# Antibody Fv designs against a Flavobacterium porin family protein

Target sequence, a porin family protein or possibly one domain of it: MKKIILLVLFLSLCFSTNAQKKLDQYSLEAGYGLGISGAPGITEVSHFEVGFRYMVDEYWGIKFDFGADKFRTGNNPELGTDYKRYSVQGVYNLGRAIAITDYANGYINMLAHGGIGYSSLKSINSDSDADKIGNVILGVTPQFYISDSFALTLDTSLILNFSQHYDFDGTYPEGRPTNNAFTGTIVNVSLGVTYYFGKNKNGTDWN

Starting Fv, heavy and light variable domains: VH: DVQLQESGPGLVKPSQSLSLTCTVTGYSITRGGLYNWIRQFPGNKLEWMGYINKGGYASYNPSLKSRISITRDTSKNQFFLQLNSVTTEDTATYYCAIWRFPLHYWGQGTLVTVSA VL: DIVLTQSPTIMSVSPGEKVTLTCSASSSALFVFFYWYQQKPGSSPKVWIYSISNLQSGVPARFSGSGSGTSYSLTISSMEAEDAASYFCLQYSLSLFTFGGGTKLELK

Here is the predicted structure of the unmutated complex.
Amino acid sequence: MKKIILLVLFLSLCFSTNAQKKLDQYSLEAGYGLGISGAPGITEVSHFEVGFRYMVDEYWGIKFDFGADKFRTGNNPELGTDYKRYSVQGVYNLGRAIAITDYANGYINMLAHGGIGYSSLKSINSDSDADKIGNVILGVTPQFYISDSFALTLDTSLILNFSQHYDFDGTYPEGRPTNNAFTGTIVNVSLGVTYYFGKNKNGTDWN
Amino acid sequence: DVQLQESGPGLVKPSQSLSLTCTVTGYSITRGGLYNWIRQFPGNKLEWMGYINKGGYASYNPSLKSRISITRDTSKNQFFLQLNSVTTEDTATYYCAIWRFPLHYWGQGTLVTVSA
Amino acid sequence: DIVLTQSPTIMSVSPGEKVTLTCSASSSALFVFFYWYQQKPGSSPKVWIYSISNLQSGVPARFSGSGSGTSYSLTISSMEAEDAASYFCLQYSLSLFTFGGGTKLELK
Repeated sequence: MKKIILLVLFLSLCFSTNAQKKLDQYSLEAGYGLGISGAPGITEVSHFEVGFRYMVDEYWGIKFDFGADKFRTGNNPELGTDYKRYSVQGVYNLGRAIAITDYANGYINMLAHGGIGYSSLKSINSDSDADKIGNVILGVTPQFYISDSFALTLDTSLILNFSQHYDFDGTYPEGRPTNNAFTGTIVNVSLGVTYYFGKNKNGTDWN
Repeated sequence: DVQLQESGPGLVKPSQSLSLTCTVTGYSITRGGLYNWIRQFPGNKLEWMGYINKGGYASYNPSLKSRISITRDTSKNQFFLQLNSVTTEDTATYYCAIWRFPLHYWGQGTLVTVSA
Repeated sequence: DIVLTQSPTIMSVSPGEKVTLTCSASSSALFVFFYWYQQKPGSSPKVWIYSISNLQSGVPARFSGSGSGTSYSLTISSMEAEDAASYFCLQYSLSLFTFGGGTKLELK
């Protein structure tokens, strides 16, 4: 097996790239804020998310995240849904690309992100099984410098939920054939914190 | 009153390395901005060579990437150029510069001649 | 890699004439910092126009800049003797700066 030869070649490539300072980065992220549904329009301050982000180089990274929302109509009796999302996203350091962080400003950065996810949407008024939903996520995350270990974030994400059967109020869409699925939307707006760790700490986002 | 001063040998032999120092006064190189090296050839053409930022990340002109290194010493408020394997085509006036949008500060330049 | 092309290399212009210098990029980018530099013999280059059209402090009002995408220009509405110099365009995008080849503007 040529595993040792492949390892030596890989290490040689790493040494070549290490002639300049390497900008990889590890972080944990958490956020809380708004969930805004599209059908029906419901706004709740109930969105919670946590994530792990690895930046491979100065521009590109991968994020694994979990998000949860509760949508409630405020009616009597109460109607709504519980939403949970697991996702994998690509991350692009947009602020570095447009020179916000080092050329124009040292305290603000911007990340762009997008990916795919899998979600569960459960009606609070039904013993029926939760909707199992595939989705696409797109978003931007302004970041605000605190220290080498921490940053504040403001995330805005659009989620397109495919093959959704419940409306976000926990009911079926009126006026549709009973077996039709639709595309449901969520907008999340979250305040959060990023914790940086590893050898280069916050180097990709802020250097 | 930001001032940049280039220093180093004015004559370098082919195949050796060119090393220059930029000494900065009136501006800390730990602040934001890009700390650049630029050269100007005898025909007046300008070439951006590369920069180092406040965190030590460097970006290089792809045409030079195999032989250039830009480093810094924050305790001396200096940043450095090293260009390996020089030829007579590397004869130029070398400038250091601090560029932070929209302000661009330049040194006065130092002529480096590469000849046998 | 983006290449900035300035042509011609030398331009001779009579006093009072309108001058237009051009700078062409080999491709466009979404987010670009674009500059014009003026350089006189014996001096370092000076930023003359930044962000395509904004005059640097101290630059006479007869200068203007315009452009978008891949085509940029610097215009002098009426050539004066002090405007004789070399002019370079400079672009910054994706952590790379690129200079144009320059145009030497001479007084006829």

Residues were numbered sequentially along each chain, rather than by an antibody scheme. All structures and binding outcomes here were computed, with no affinity measurements behind them.

The starting Fv sat on a largely helical stretch of the target from Ala97 to Tyr103. Loops from both chains surrounded target Tyr103, while heavy Gly33 and Asn53 hydrogen-bonded to target Asp102. Each design was compared with the parent sequence, the highest-ranked one up to that point.

## The surroundings of target Tyr103

The first design combined heavy Tyr57Asp, heavy Phe101Ile and light Tyr92Phe, and predicted binding was stronger. Heavy 57 gave up its packing on target Leu23 and Glu58. Heavy Ile101 kept the backbone hydrogen bond and packing with target Tyr103, and light Phe92 still lay against target Ala99 and Tyr103. The pose shifted, bringing heavy Gly32 and Arg100 onto target Asn105 and light Phe31 onto target Ile100. No single mutation could be credited, and all three entered the parent sequence.

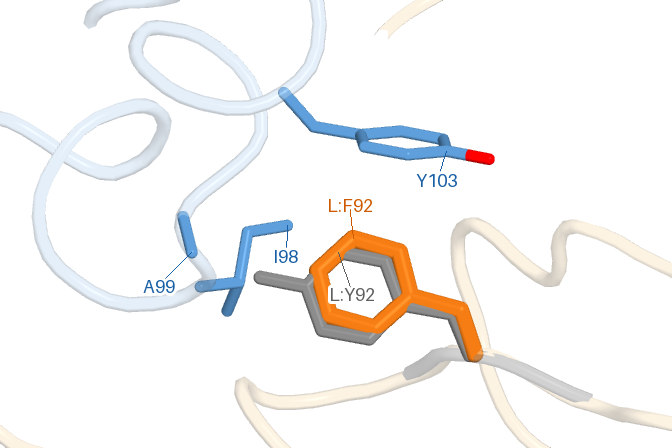
Light Tyr92Phe near target Ile98, Ala99 and Tyr103, with the old binder laid onto the new pose, the old side chain gray, the new one orange and target residues blue. Here and below, any dashes link polar atoms that lie close in one sampled model; some don't hold up in repeat predictions, and the text doesn't count them.

Heavy Leu34Tyr scored far below the parent sequence. Leucine had packed against target Asp102 and Tyr103, whereas the variant could not be placed reliably. A long, rigid ring may have been too much for this space.

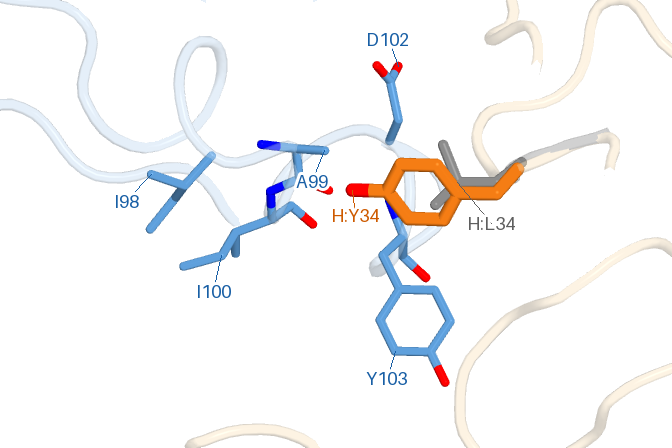
Heavy Leu34Tyr, laid onto the earlier pose, beside target Ala99, Asp102 and Tyr103.

## The contacts along target Ile98 to Tyr103

With light Leu94Asn, predicted binding was much weaker. The leucine in CDR-L3 had rested on target Ile98, and no dependable pose emerged without it. Asparagine is similar in size but polar, so it probably made a poor partner for the hydrocarbon side chain of isoleucine.

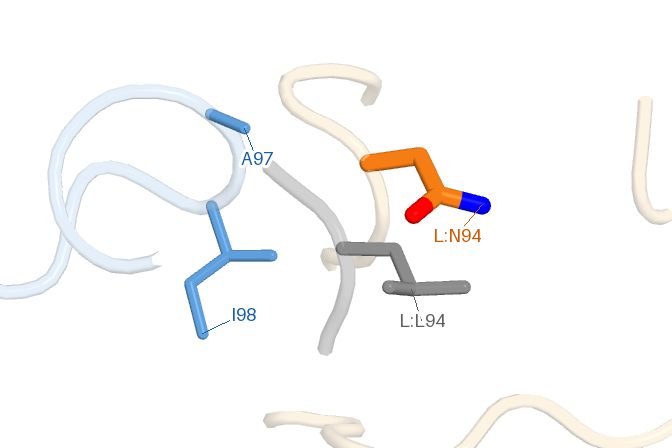
Light Leu94Asn beside target Ala97 and Ile98.

Heavy Asn53Met left predicted binding about the same. Asparagine in CDR-H2 had both packed on target Asp102 and hydrogen-bonded to it; methionine dropped the bond but also reached target Ala99. Heavy Tyr51 met target Ala99 and heavy Asp57 bonded to target Tyr59, while heavy Gly32 and light Leu94 lost their contacts. Gains and losses appeared to cancel, and Asn53 stayed.

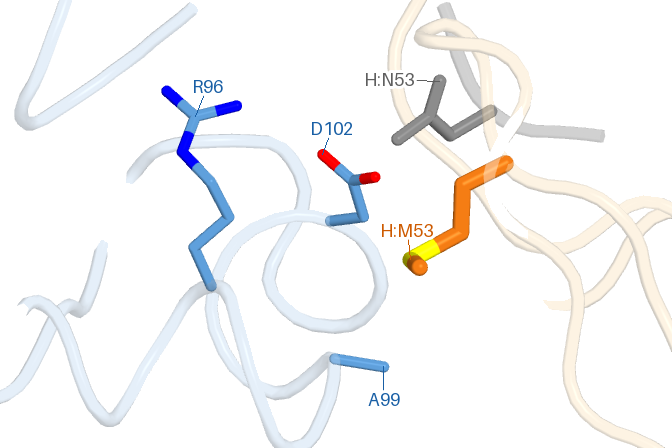
Heavy Asn53Met among target Arg96, Ala99 and Asp102.

Light Phe33Leu scored below the parent sequence. The CDR-L1 phenylalanine had packed on target Tyr103, and the leucine variant's pose was uncertain. A flat aromatic face perhaps supported the tyrosine better than a smaller, branched side chain could.

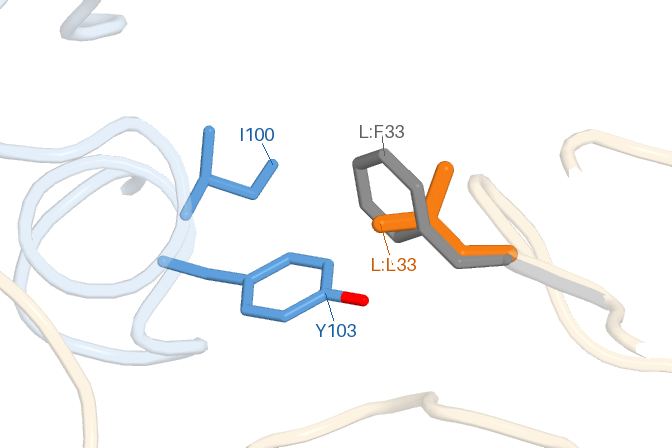
Light Phe33Leu, laid onto the earlier pose, near target Ile100 and Tyr103.

## Heavy CDR-H1

Predicted binding fell sharply with heavy Gly33Lys. Glycine had formed a backbone-to-backbone hydrogen bond with target Asp102, and the lysine variant found no convincing pose. Although lysine could in principle pair with aspartate, this close approach probably left little room for a side chain or needed a backbone shape suited to glycine.

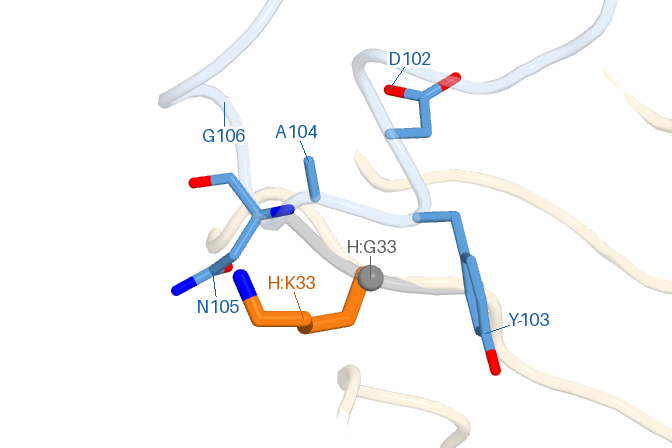
Heavy Gly33Lys, laid onto the earlier pose, beside target Asp102 through Gly106.

Heavy Arg31Pro gave weaker predicted binding. Arginine had only grazed target Asn105, and proline made no lasting contact. Neighboring heavy Gly32 lost its backbone hydrogen bond to target Asn105, possibly because proline constrained the loop. A new salt bridge from heavy Asp57 to target Arg96 and a hydrogen bond from heavy Arg100 to target Asn105 did not rescue the design.

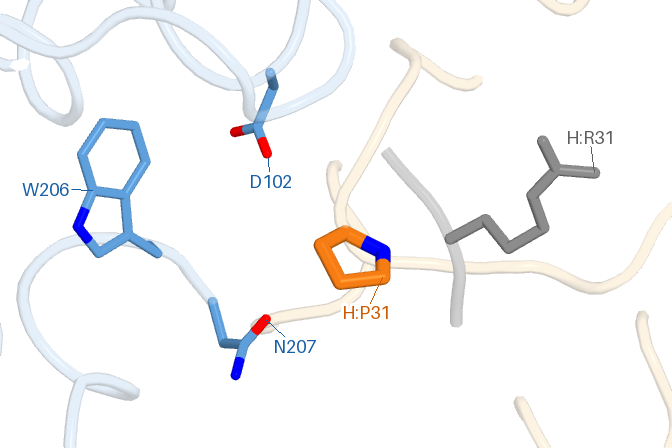
Heavy Arg31Pro near target Asp102, Trp206 and Asn207, with the old binder laid onto the new pose.

Heavy Gly32Tyr scored above the parent sequence. Where glycine had offered a backbone hydrogen bond to target Asn105, tyrosine packed on target Asn105, Gly106 and Trp206 and hydrogen-bonded to the Trp206 backbone. A ring with a polar tip seemed well suited to bridging the target's loop and its C-terminal end. Tyr32 was carried forward.

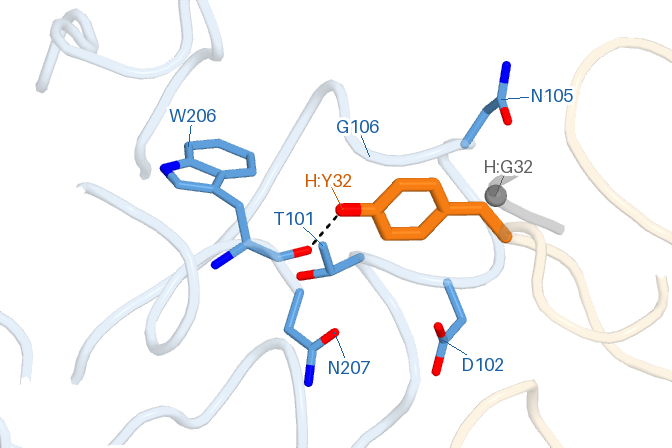
Heavy Gly32Tyr with target Asn105, Gly106, Trp206 and Asn207.

Combining heavy Tyr32Ser, heavy Arg100Phe and light Phe92Met weakened predicted binding. Serine still touched target Asn105 but no longer reached Gly106 or Trp206. Heavy Phe100 packed on target Asn105 as arginine had, and light Met92 kept target Ala99 and Tyr103. Losing the tyrosine's reach was a plausible cause, though the three effects could not be separated.

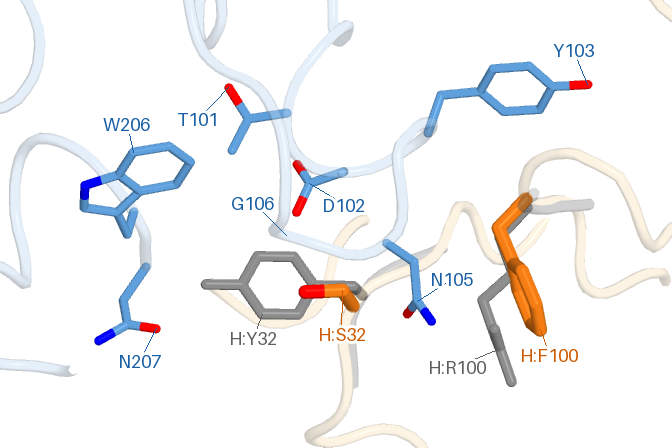
Heavy Tyr32Ser and Arg100Phe near target Tyr103, Asn105, Gly106 and Trp206.

## The light chain and CDR-H3 beside the target helix

Light Tyr35Arg scored below the parent sequence. Tyrosine had both packed against target Tyr103 and hydrogen-bonded to it, while arginine kept only the bond. Heavy Tyr51 and Arg100 gained contacts with target Ala99 and Asn105, respectively, but these apparently did not offset losing the ring and bringing a charge into an aromatic cluster.

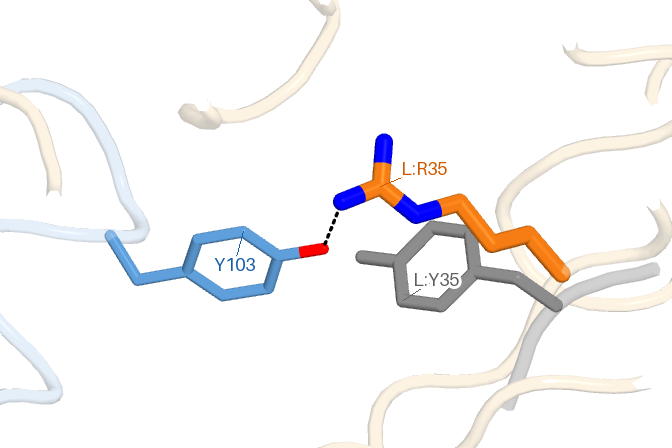
Light Tyr35Arg beside target Tyr103.

For light Phe92Leu, predicted binding was weaker. Phenylalanine had spanned target Ala99 and Tyr103, but leucine touched only Tyr103. The shorter side chain likely left part of that surface uncovered.

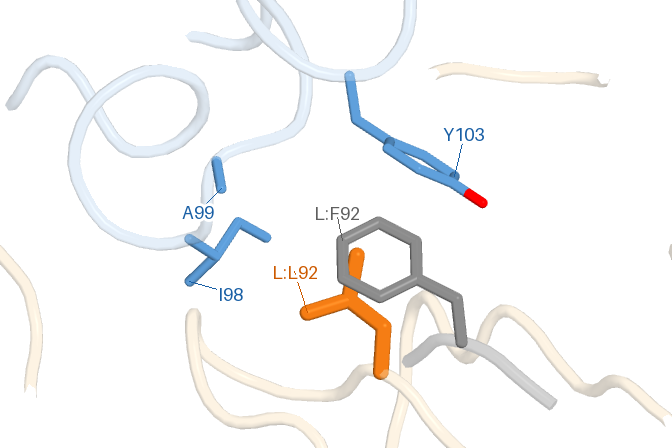
Light Phe92Leu near target Ile98, Ala99 and Tyr103.

Light Ser95Gly strengthened predicted binding. Glycine kept the backbone-to-backbone hydrogen bond with target Ile98 and shed the serine's packing there, while heavy Tyr51 gained contact with target Ala99. The contacts did not clearly explain the gain, although glycine may have let CDR-L3 settle with less strain. Gly95 joined the parent sequence.

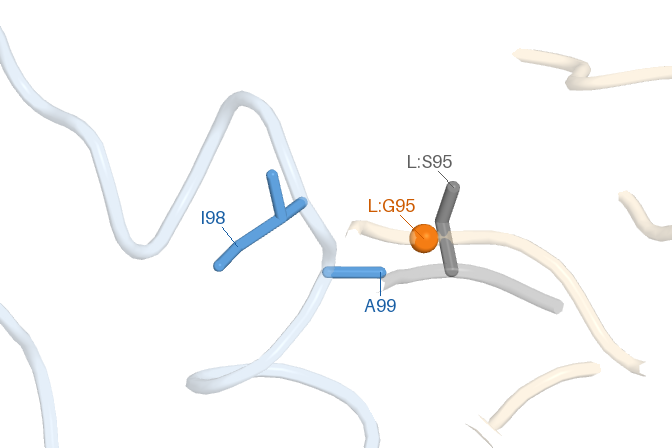
Light Ser95Gly beside target Ile98 and Ala99.

Heavy Ile101Arg scored far below the parent sequence. Arginine preserved both the backbone hydrogen bond and the packing with target Tyr103, and heavy Arg100 added a hydrogen bond to target Asn105, so the contacts alone did not account for the drop. Since phenylalanine and isoleucine had both been accommodated here, the cost may have come from burying a charge without a partner.

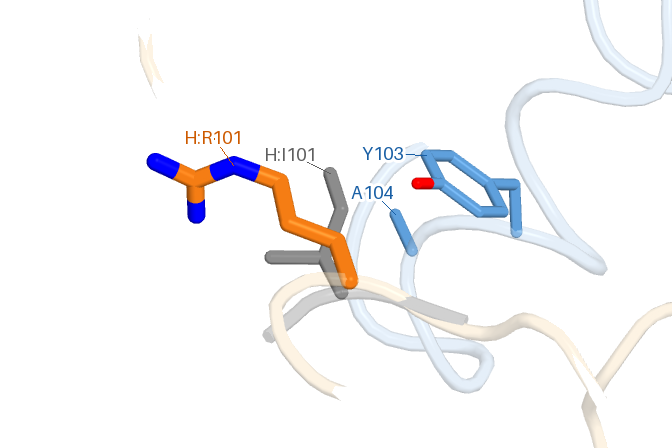
Heavy Ile101Arg beside target Tyr103 and Ala104.

Light Phe92Trp led to weaker predicted binding. Tryptophan still covered target Ala99 and Tyr103, and new packing appeared from heavy Tyr32 on target Thr101 and Asp102 and from heavy Trp99 on target Tyr103. However, light Phe33 left target Tyr103, light Gly95 lost its bond to target Ile98, and heavy Tyr32 lost one to target Asn207. The larger ring probably displaced its neighbors, suggesting that a single ring fitted better than either leucine or tryptophan.

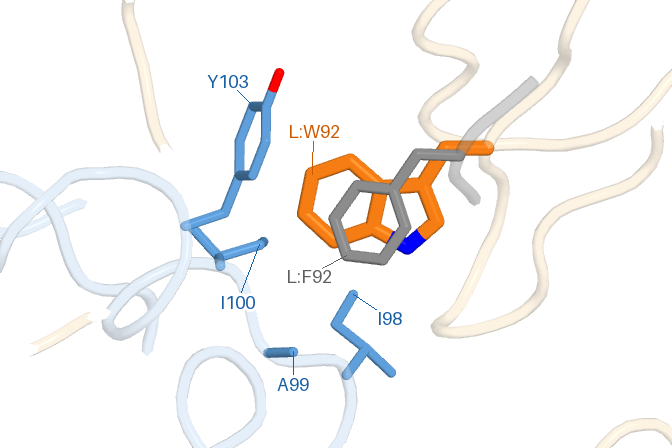
Light Phe92Trp among target Ile98, Ala99, Ile100 and Tyr103.

## The final interface

The best design carried heavy Gly32Tyr, Tyr57Asp and Phe101Ile with light Tyr92Phe and Ser95Gly. Its predicted binding was far stronger than that of the starting Fv, although the modelled interface was only moderately confident.

Final sequence: VH: DVQLQESGPGLVKPSQSLSLTCTVTGYSITRYGLYNWIRQFPGNKLEWMGYINKGGDASYNPSLKSRISITRDTSKNQFFLQLNSVTTEDTATYYCAIWRIPLHYWGQGTLVTVSA VL: DIVLTQSPTIMSVSPGEKVTLTCSASSSALFVFFYWYQQKPGSSPKVWIYSISNLQSGVPARFSGSGSGTSYSLTISSMEAEDAASYFCLQFSLGLFTFGGGTKLELK

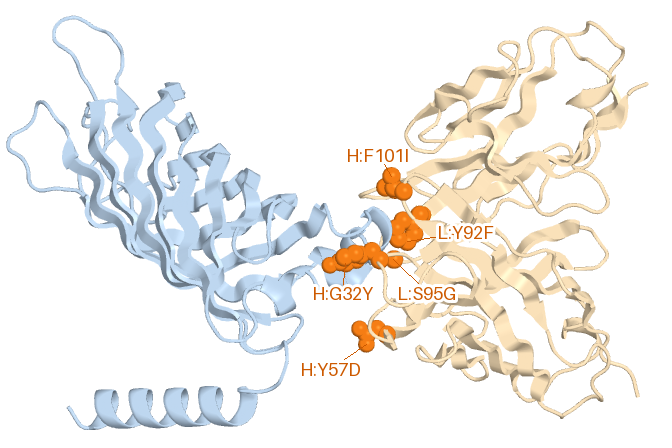
The whole final complex, with the target pale blue, the binder pale orange and side chains that differ from the start shown as orange spheres.

The predictions favored enclosing target Tyr103 with uncharged side chains: aromatic rings at light 33, 35 and 92, and aliphatic residues at heavy 34 and 101. Heavy His104 and light Phe97 completed that pocket but were never varied. Target Ile98 was best served by a hydrophobic light Leu94 and the backbone of light Gly95. At target Asp102, glycine was preferred at heavy 33, while heavy 53 accepted asparagine or methionine. Tyrosine at heavy 32 extended the interface toward target Trp206 and Asn207.

The predictions disfavored arginine at heavy 101 or light 35, extra bulk at heavy 33 or 34, proline at heavy 31, a polar residue at light 94, and leucine or tryptophan at light 92. Heavy Asp57 ended close to the like-charged target Glu58 and was never tested alone, so its presence did not show that the target preferred an acid there.